The target is a YopX protein domain-containing protein from Bacteroidota.

Target sequence: MSIDLTGKRVLRLTLSKKPFEVMVTGEKDFEHRKKGKWIESRLFDKKGNKRDYDLVLFFNGYGNDKPYFIVEYKGFEVYDKCVSLMSFYNGLTVDARIGDYIIQLGKILEIGNYDNRKHTSL

Starting minibinder sequence: MKLKRKNGKPYTMLPASPEITEEDIKKVKESGKEFLEELEENGEDLPVIFARNVVKAYAKVVGNKEIEKEVKKAKKIKDIKKLLKKLLEKLQ

Computed backbone of the complex, before any changes:
Amino acid sequence: MSIDLTGKRVLRLTLSKKPFEVMVTGEKDFEHRKKGKWIESRLFDKKGNKRDYDLVLFFNGYGNDKPYFIVEYKGFEVYDKCVSLMSFYNGLTVDARIGDYIIQLGKILEIGNYDNRKHTSL
Amino acid sequence: MKLKRKNGKPYTMLPASPEITEEDIKKVKESGKEFLEELEENGEDLPVIFARNVVKAYAKVVGNKEIEKEVKKAKKIKDIKKLLKKLLEKLQ
């Protein structure tokens, strides 16, 4: 990891393979999370205020050697639209329901331990 | 550097709300015609699983259960295109 995270507020999240593949290319520029205690502890403080971050660090799995990318954090919204199903090139579908969290993402700043070129040959 | 999809075009989000409106059906007609043009022009560049999922979503929104089931079995872009044409004809 070449980017310096010193003094940055970093939201750390793990993705399975399919979401990682379409997010690291920019096809999907948001992260969808269902309501739940774990994600709510990351999005809200103990007083119920929204936490703020500078960056999101996404891993595909656990450990130091796993693929990752670092992206600008643009806040989150509570989903309130009627559209529930979104489709992506690798076959991922996202079924977002009213009340789910949508983490908004900005510019991808770094990609590590991941070879984007291999995925275009499949 | 900004990464782009193979065709450089975003997908169209489709409604799948519990209560389907006439506006939702109009969106499927419009989006479906646009996607049919994409299939005619660049279909061989699109992943089959993606195109299948898009047409399945269209069929679900307009309540066409026959096409929704048939598109799940489609293995080629040609078959998906034929099913989309059939779906759009029934909406006219």

All structures and changes in binding described here were predicted by computation, and none was checked by measurement.

## Step 1: F50P

F50, in the binder's second helix, lay against target residues S87, F88 and Y89. Replacing it with proline was predicted to impair binding severely, and the variant could not be placed reliably on the target. Proline removes the aromatic ring and also tends to break a helix, so either effect could have been responsible. The starting design remained the current lead.

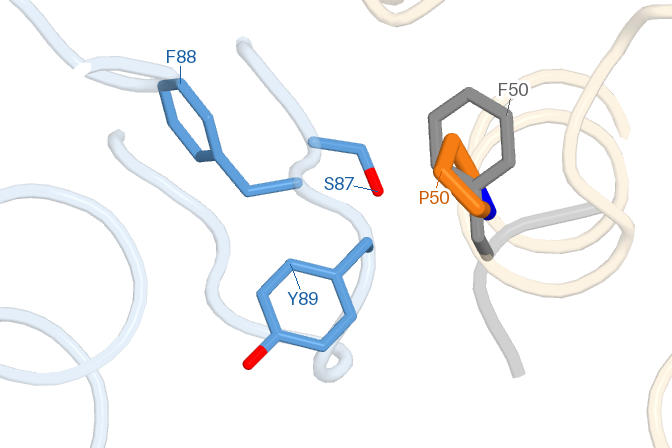
F50P beside target S87, F88 and Y89, with the old side chain in gray, the new one in orange and target residues in blue. Each close-up shows one of several predicted models, with close polar atoms joined by dashes; the discussion ignores those that don't recur across predictions.

## Step 2: M13Y and P47Y

Tyrosines replaced M13, a residue of the binder's first strand that touched target V83 and M86, and P47, a loop residue resting on target Y89. Predicted affinity fell sharply, and no dependable binding mode emerged. One or both rings may have been too bulky, but the two effects could not be separated.

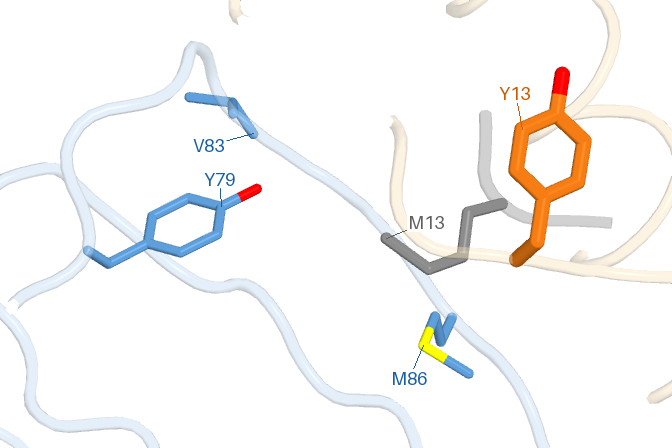
M13Y with target Y79, V83 and M86.

## Step 3: L14F

L14, also in the first strand, only grazed target V83, S84 and L85. With phenylalanine there, predicted affinity was lower. The ring brushed V83 and S84 and no longer reached L85, so the extra bulk apparently bought no useful packing.

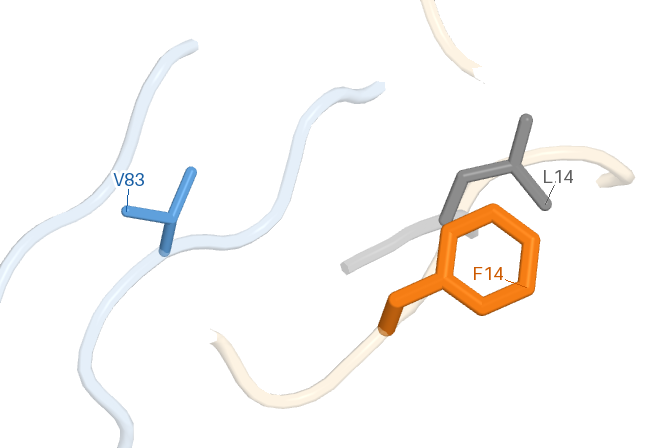
L14F next to target V83.

## Step 4: M13E and A16F

This step changed two strand residues: M13, which lay against target V83 and M86, and A16, which made only glancing contact with target C82, V83 and S84. Together the mutations were predicted to improve binding, and both were carried forward in the current lead.

E13 kept the contact with M86 and hydrogen-bonded to S84. F16 settled against V83 and L85, while its backbone hydrogen-bonded to that of V83. The binder also shifted, so that its K6 met target E27 and formed a salt bridge with target D29, and its N7 hydrogen-bonded to the backbone of target T25. The ring plausibly covered a hydrophobic patch that alanine could hardly reach, although this step did not isolate either mutation.

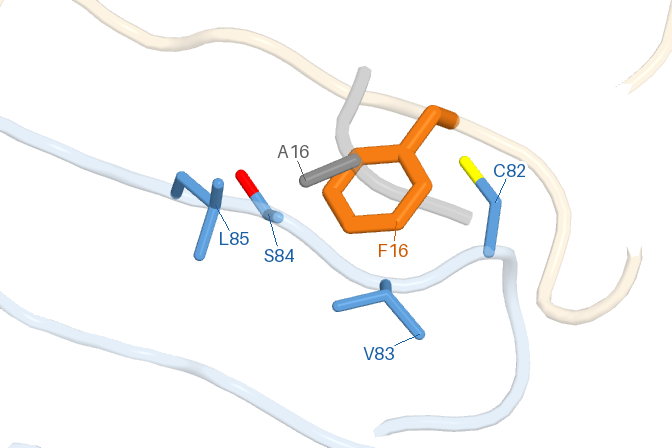
A16F with target C82, V83, S84 and L85.

## Step 5: F50D

Aspartate took the place of the helix residue F50, whose ring covered target S87, F88 and Y89. The mutation was predicted to destabilize the complex greatly, leaving the binder without a well-defined position. A short carboxylate offers little nonpolar surface and is costly to bury, which probably made it a poor partner for this aromatic stretch.

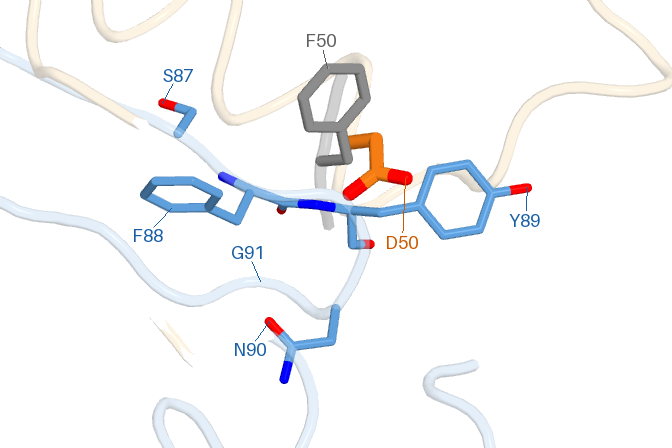
F50D, overlaid on the earlier design's pose, with target residues S87 through G91.

## Step 6: F50K

The same ring, against target S87, F88 and Y89, was next exchanged for lysine. Predicted affinity was far lower than for the current lead, and no trustworthy arrangement of the chains was found. Since both signs of charge fared badly, the likelier problem was the loss of a broad hydrophobic face, which lysine's flexible chain could not replace.

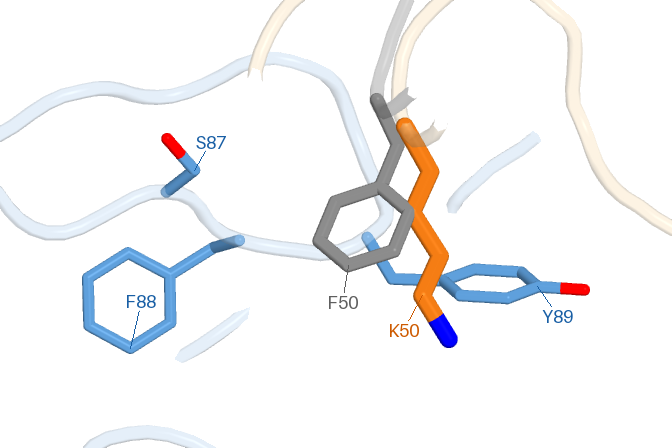
F50K, superimposed on the earlier design's pose, beside target S87, F88 and Y89.

## Step 7: D45R and F50Q

D45, in the binder's first helix, had a backbone hydrogen bond to target Y89, while F50 contacted target S87, F88 and Y89. Changing them to arginine and glutamine made predicted affinity fall steeply, and the docking became uncertain. Losing F50 could have been enough, judging by the single mutations there, so the effect of D45R remained unknown.

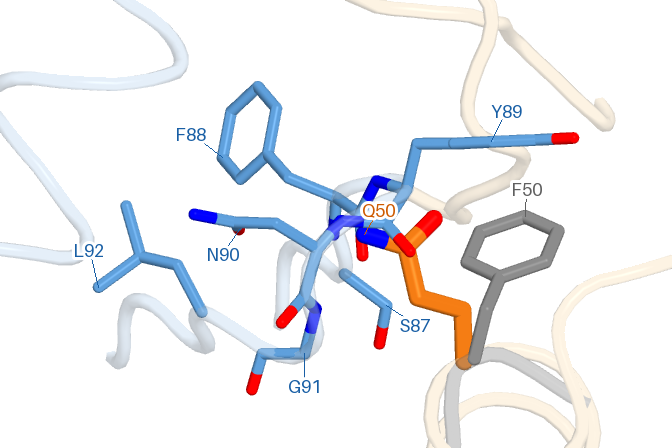
F50Q, laid over the earlier design's pose, with target residues S87 through L92.

## Step 8: L14Y

In the current lead, binder L14 shared a backbone hydrogen bond with target L85. Tyrosine at this position was predicted to impair binding. The hydrogen bond survived, so the contacts did not explain the loss, though the result echoed L14F and suggested a poor fit for aromatic rings.

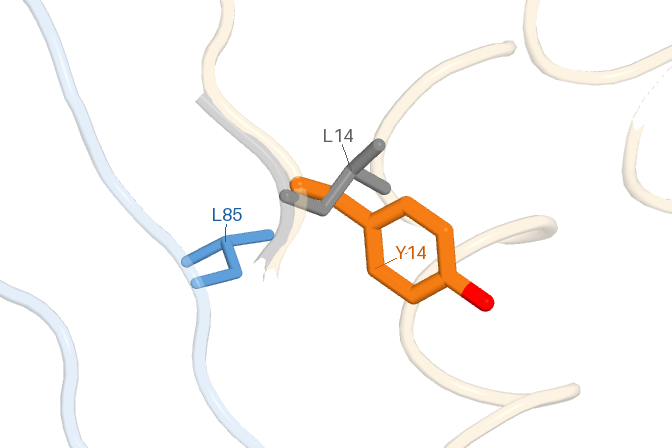
L14Y alongside target L85.

## Step 9: P47D

P47, in the loop between the binder's first two helices, leaned on target Y89. When it became aspartate, predicted affinity fell a long way and the complex could not be modelled with confidence. Proline probably both stiffened the loop and gave the tyrosine a nonpolar surface, and aspartate would do neither well.

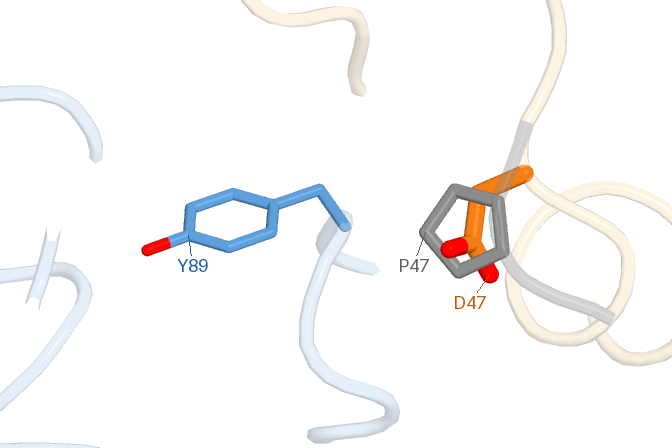
P47D next to target Y89.

## Step 10: K9I and A57R

Isoleucine replaced loop residue K9, which lay along target E27 and Y89, and arginine replaced A57, which touched target L85 from the second helix. The pair was predicted to destabilize the complex severely, and no reliable interface remained. Isoleucine may have lost an attraction to E27, or arginine may have crowded L85, but neither was tested alone.

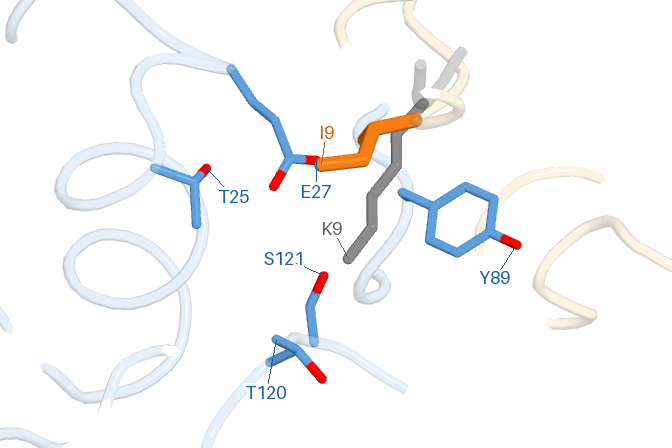
K9I, placed on the earlier design's pose, with target T25, E27, Y89, T120 and S121.

## Step 11: T12K and E13M

Binder T12 paired through its backbone with target S87, and E13 hydrogen-bonded to target S84 while touching M86. With lysine at 12 and the original methionine restored at 13, predicted affinity was lower.

K12 made no lasting contact, and M13 touched S84 and M86 without the hydrogen bond. Binder K6 lost target E27 and D29. Binder K60 was no longer near the like charge of target R97, but any relief was apparently outweighed. A loosened strand was a plausible cause, and either mutation could have contributed.

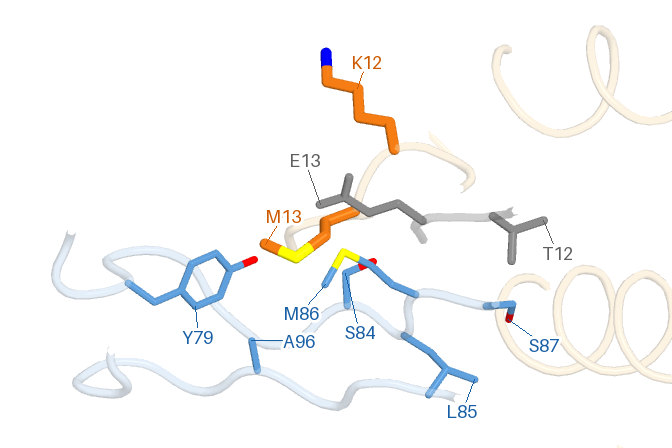
T12K and E13M with target Y79, S84, L85, M86, S87 and A96.

## Step 12: L14W

Tryptophan was substituted for L14, the binder's backbone partner for target L85. Predicted affinity fell. The backbone bond persisted and binder P18 gained a contact with target C82, but binder A57 lost its contact with L85. The large ring may have disturbed packing between strand and helix, and all three aromatics tried here had now done worse than leucine.

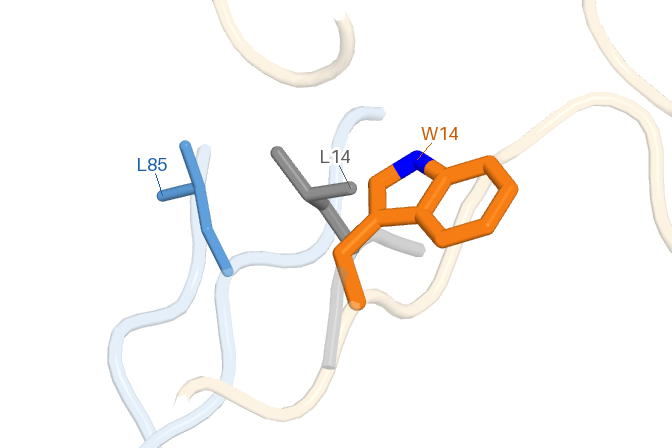
L14W beside target L85.

## Step 13: E13P

E13, with its hydrogen bond to target S84 and its contact with target M86, was mutated to proline. This was predicted to impair binding. P13 merely skimmed target L85, and the binder moved. Its P18 and K60 reached target C82 and L85 respectively, but its K6 and N7 lost their hold on target E27, D29 and T25. Proline likely distorted the strand as well as removing the glutamate's interactions.

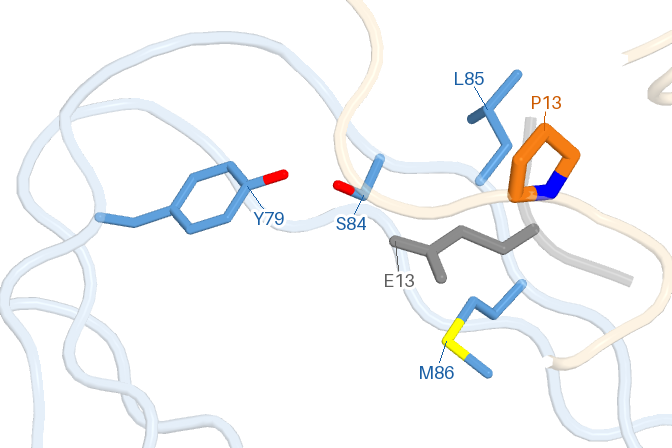
E13P with target Y79, S84, L85 and M86.

## Step 14: K6A

Binder loop residue K6 touched target E27 and formed a salt bridge with target D29. Trimming it to alanine was predicted to destabilize the complex. A6 had no persistent contact, N7 lost its bond to target T25, and K9 came away from target E27 and Y89. The lysine seemed to help hold the whole loop against this acidic patch.

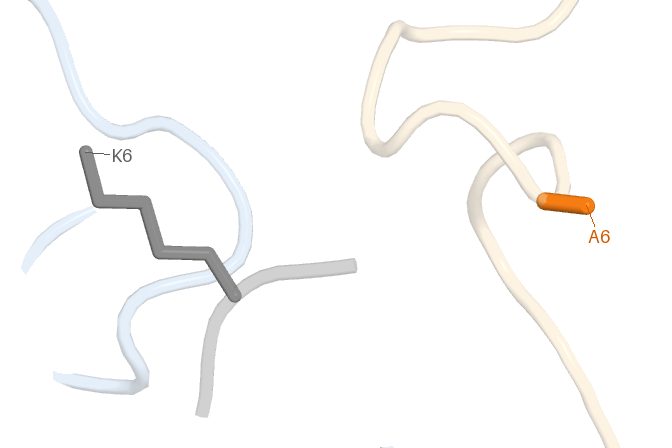
K6A, with the old binder laid onto the new pose and no target residue near enough to draw.

## Step 15: T12F

Strand residue T12, which engaged target S87 through a backbone hydrogen bond, became phenylalanine. Predicted affinity rose, and T12F joined M13E and A16F in the current lead.

F12 kept the bond and also packed against S87. Binder N7 gained a contact with target E27, and binder Y11 one with target M86, although the salt bridge from K6 to target D29 was lost. Added packing around an intact backbone pairing probably more than made up for it.

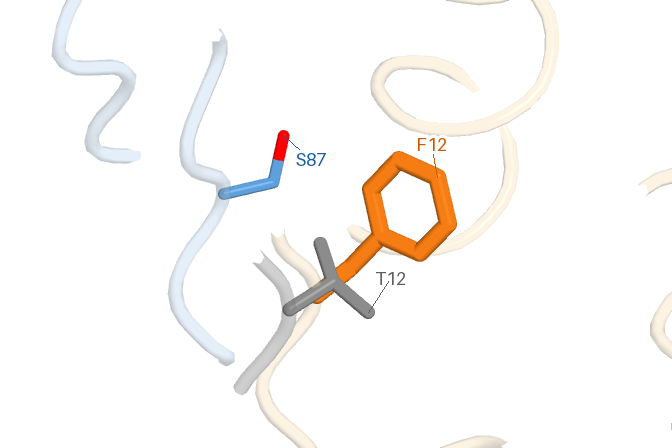
T12F next to target S87.

## Step 16: L14V and I49W

Valine replaced L14, which paired with the backbone of target L85, and tryptophan replaced I49, which sat against target G91 from the second helix. Predicted affinity was much lower, and the binder found no convincing placement. Glycine allows a close approach that may have left no room for tryptophan, but a cost from the shorter valine could not be excluded.

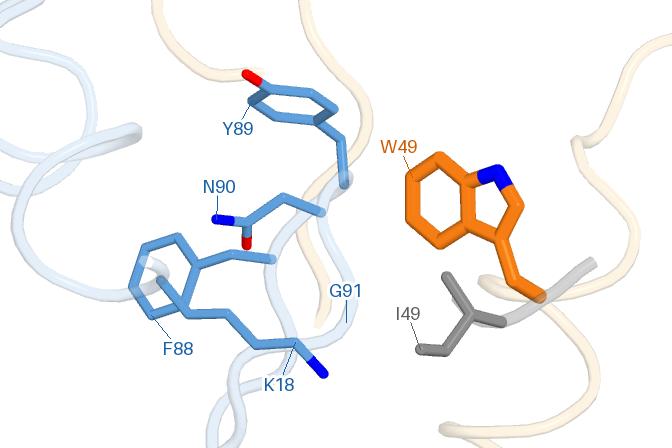
I49W with target K18, F88, Y89, N90 and G91.

## Step 17: P15N

P15, within the binder's first strand, had only faint contact with target C82, V83 and S84. Asparagine there was predicted to stabilize the complex, and the mutation was kept. N15 rested against C82 and hydrogen-bonded to S84. Its amide suits a serine hydroxyl, and removing proline may also have let the strand adopt a more regular shape.

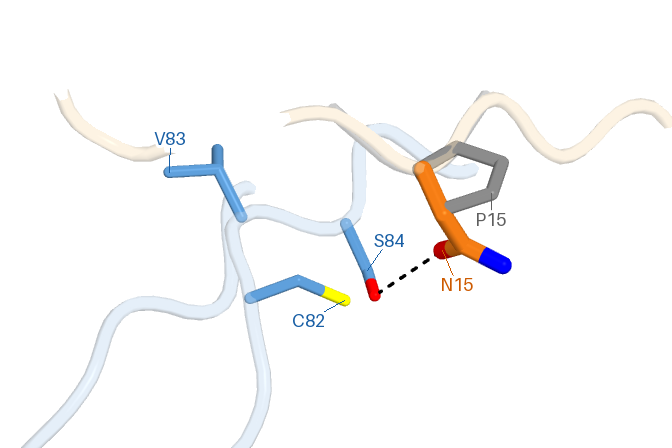
P15N with target C82, V83 and S84.

## The final design

The best design carried T12F, M13E, P15N and A16F, all in the first strand. Its predicted affinity was far higher than that of the starting design, and its interface was modelled with confidence.

Final sequence: MKLKRKNGKPYFELNFSPEITEEDIKKVKESGKEFLEELEENGEDLPVIFARNVVKAYAKVVGNKEIEKEVKKAKKIKDIKKLLKKLLEKLQ

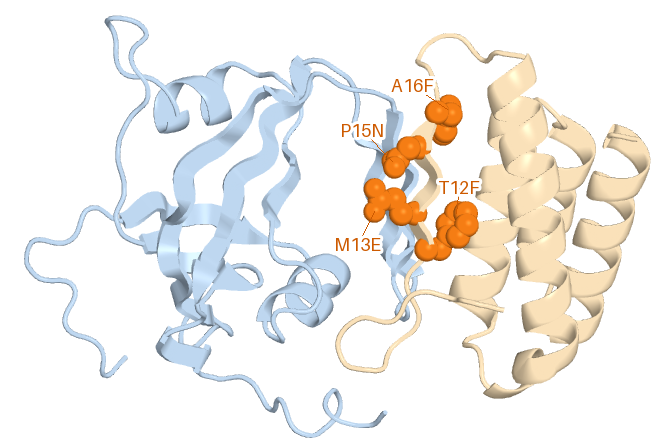
The whole final complex, with the target in pale blue, the binder in pale orange and side chains that differ from the start as orange spheres.

## What this target wants from a binder

The predictions favored a binder strand running along the target's strand, with backbone hydrogen bonds from binder P10, F12, L14 and F16 to target Y89, S87, L85 and V83 respectively. On that framework they preferred an aromatic ring at 12 against target S87 and a small polar amide at 15 bonding to target S84. Phenylalanine at 16, over target V83 and L85, was favored together with glutamate at 13, though their shares were never separated. In the final model E13 touched target M86, while the bond to S84 came from N15. Position 14 did best as leucine.

Beside the strand, the predictions favored keeping nonpolar residues: F50 over target S87 to Y89, P47 on target Y89 and, less certainly, I49 against target G91. Lysine at 6 appeared to steady the binder loop whose N7 and K9 met the target around T25 and E27. The final model also had binder N53 bonding to the backbone of target G91 and binder K60 in a salt bridge with target D95, but neither position was varied.

The changes to avoid, by these predictions, were charge or proline at 50 and aspartate at 47 above all, followed by aromatic rings at 14, proline at 13 and alanine at 6. Bulky replacements at 49 and 57 were suspect too, although each was tried only alongside another mutation.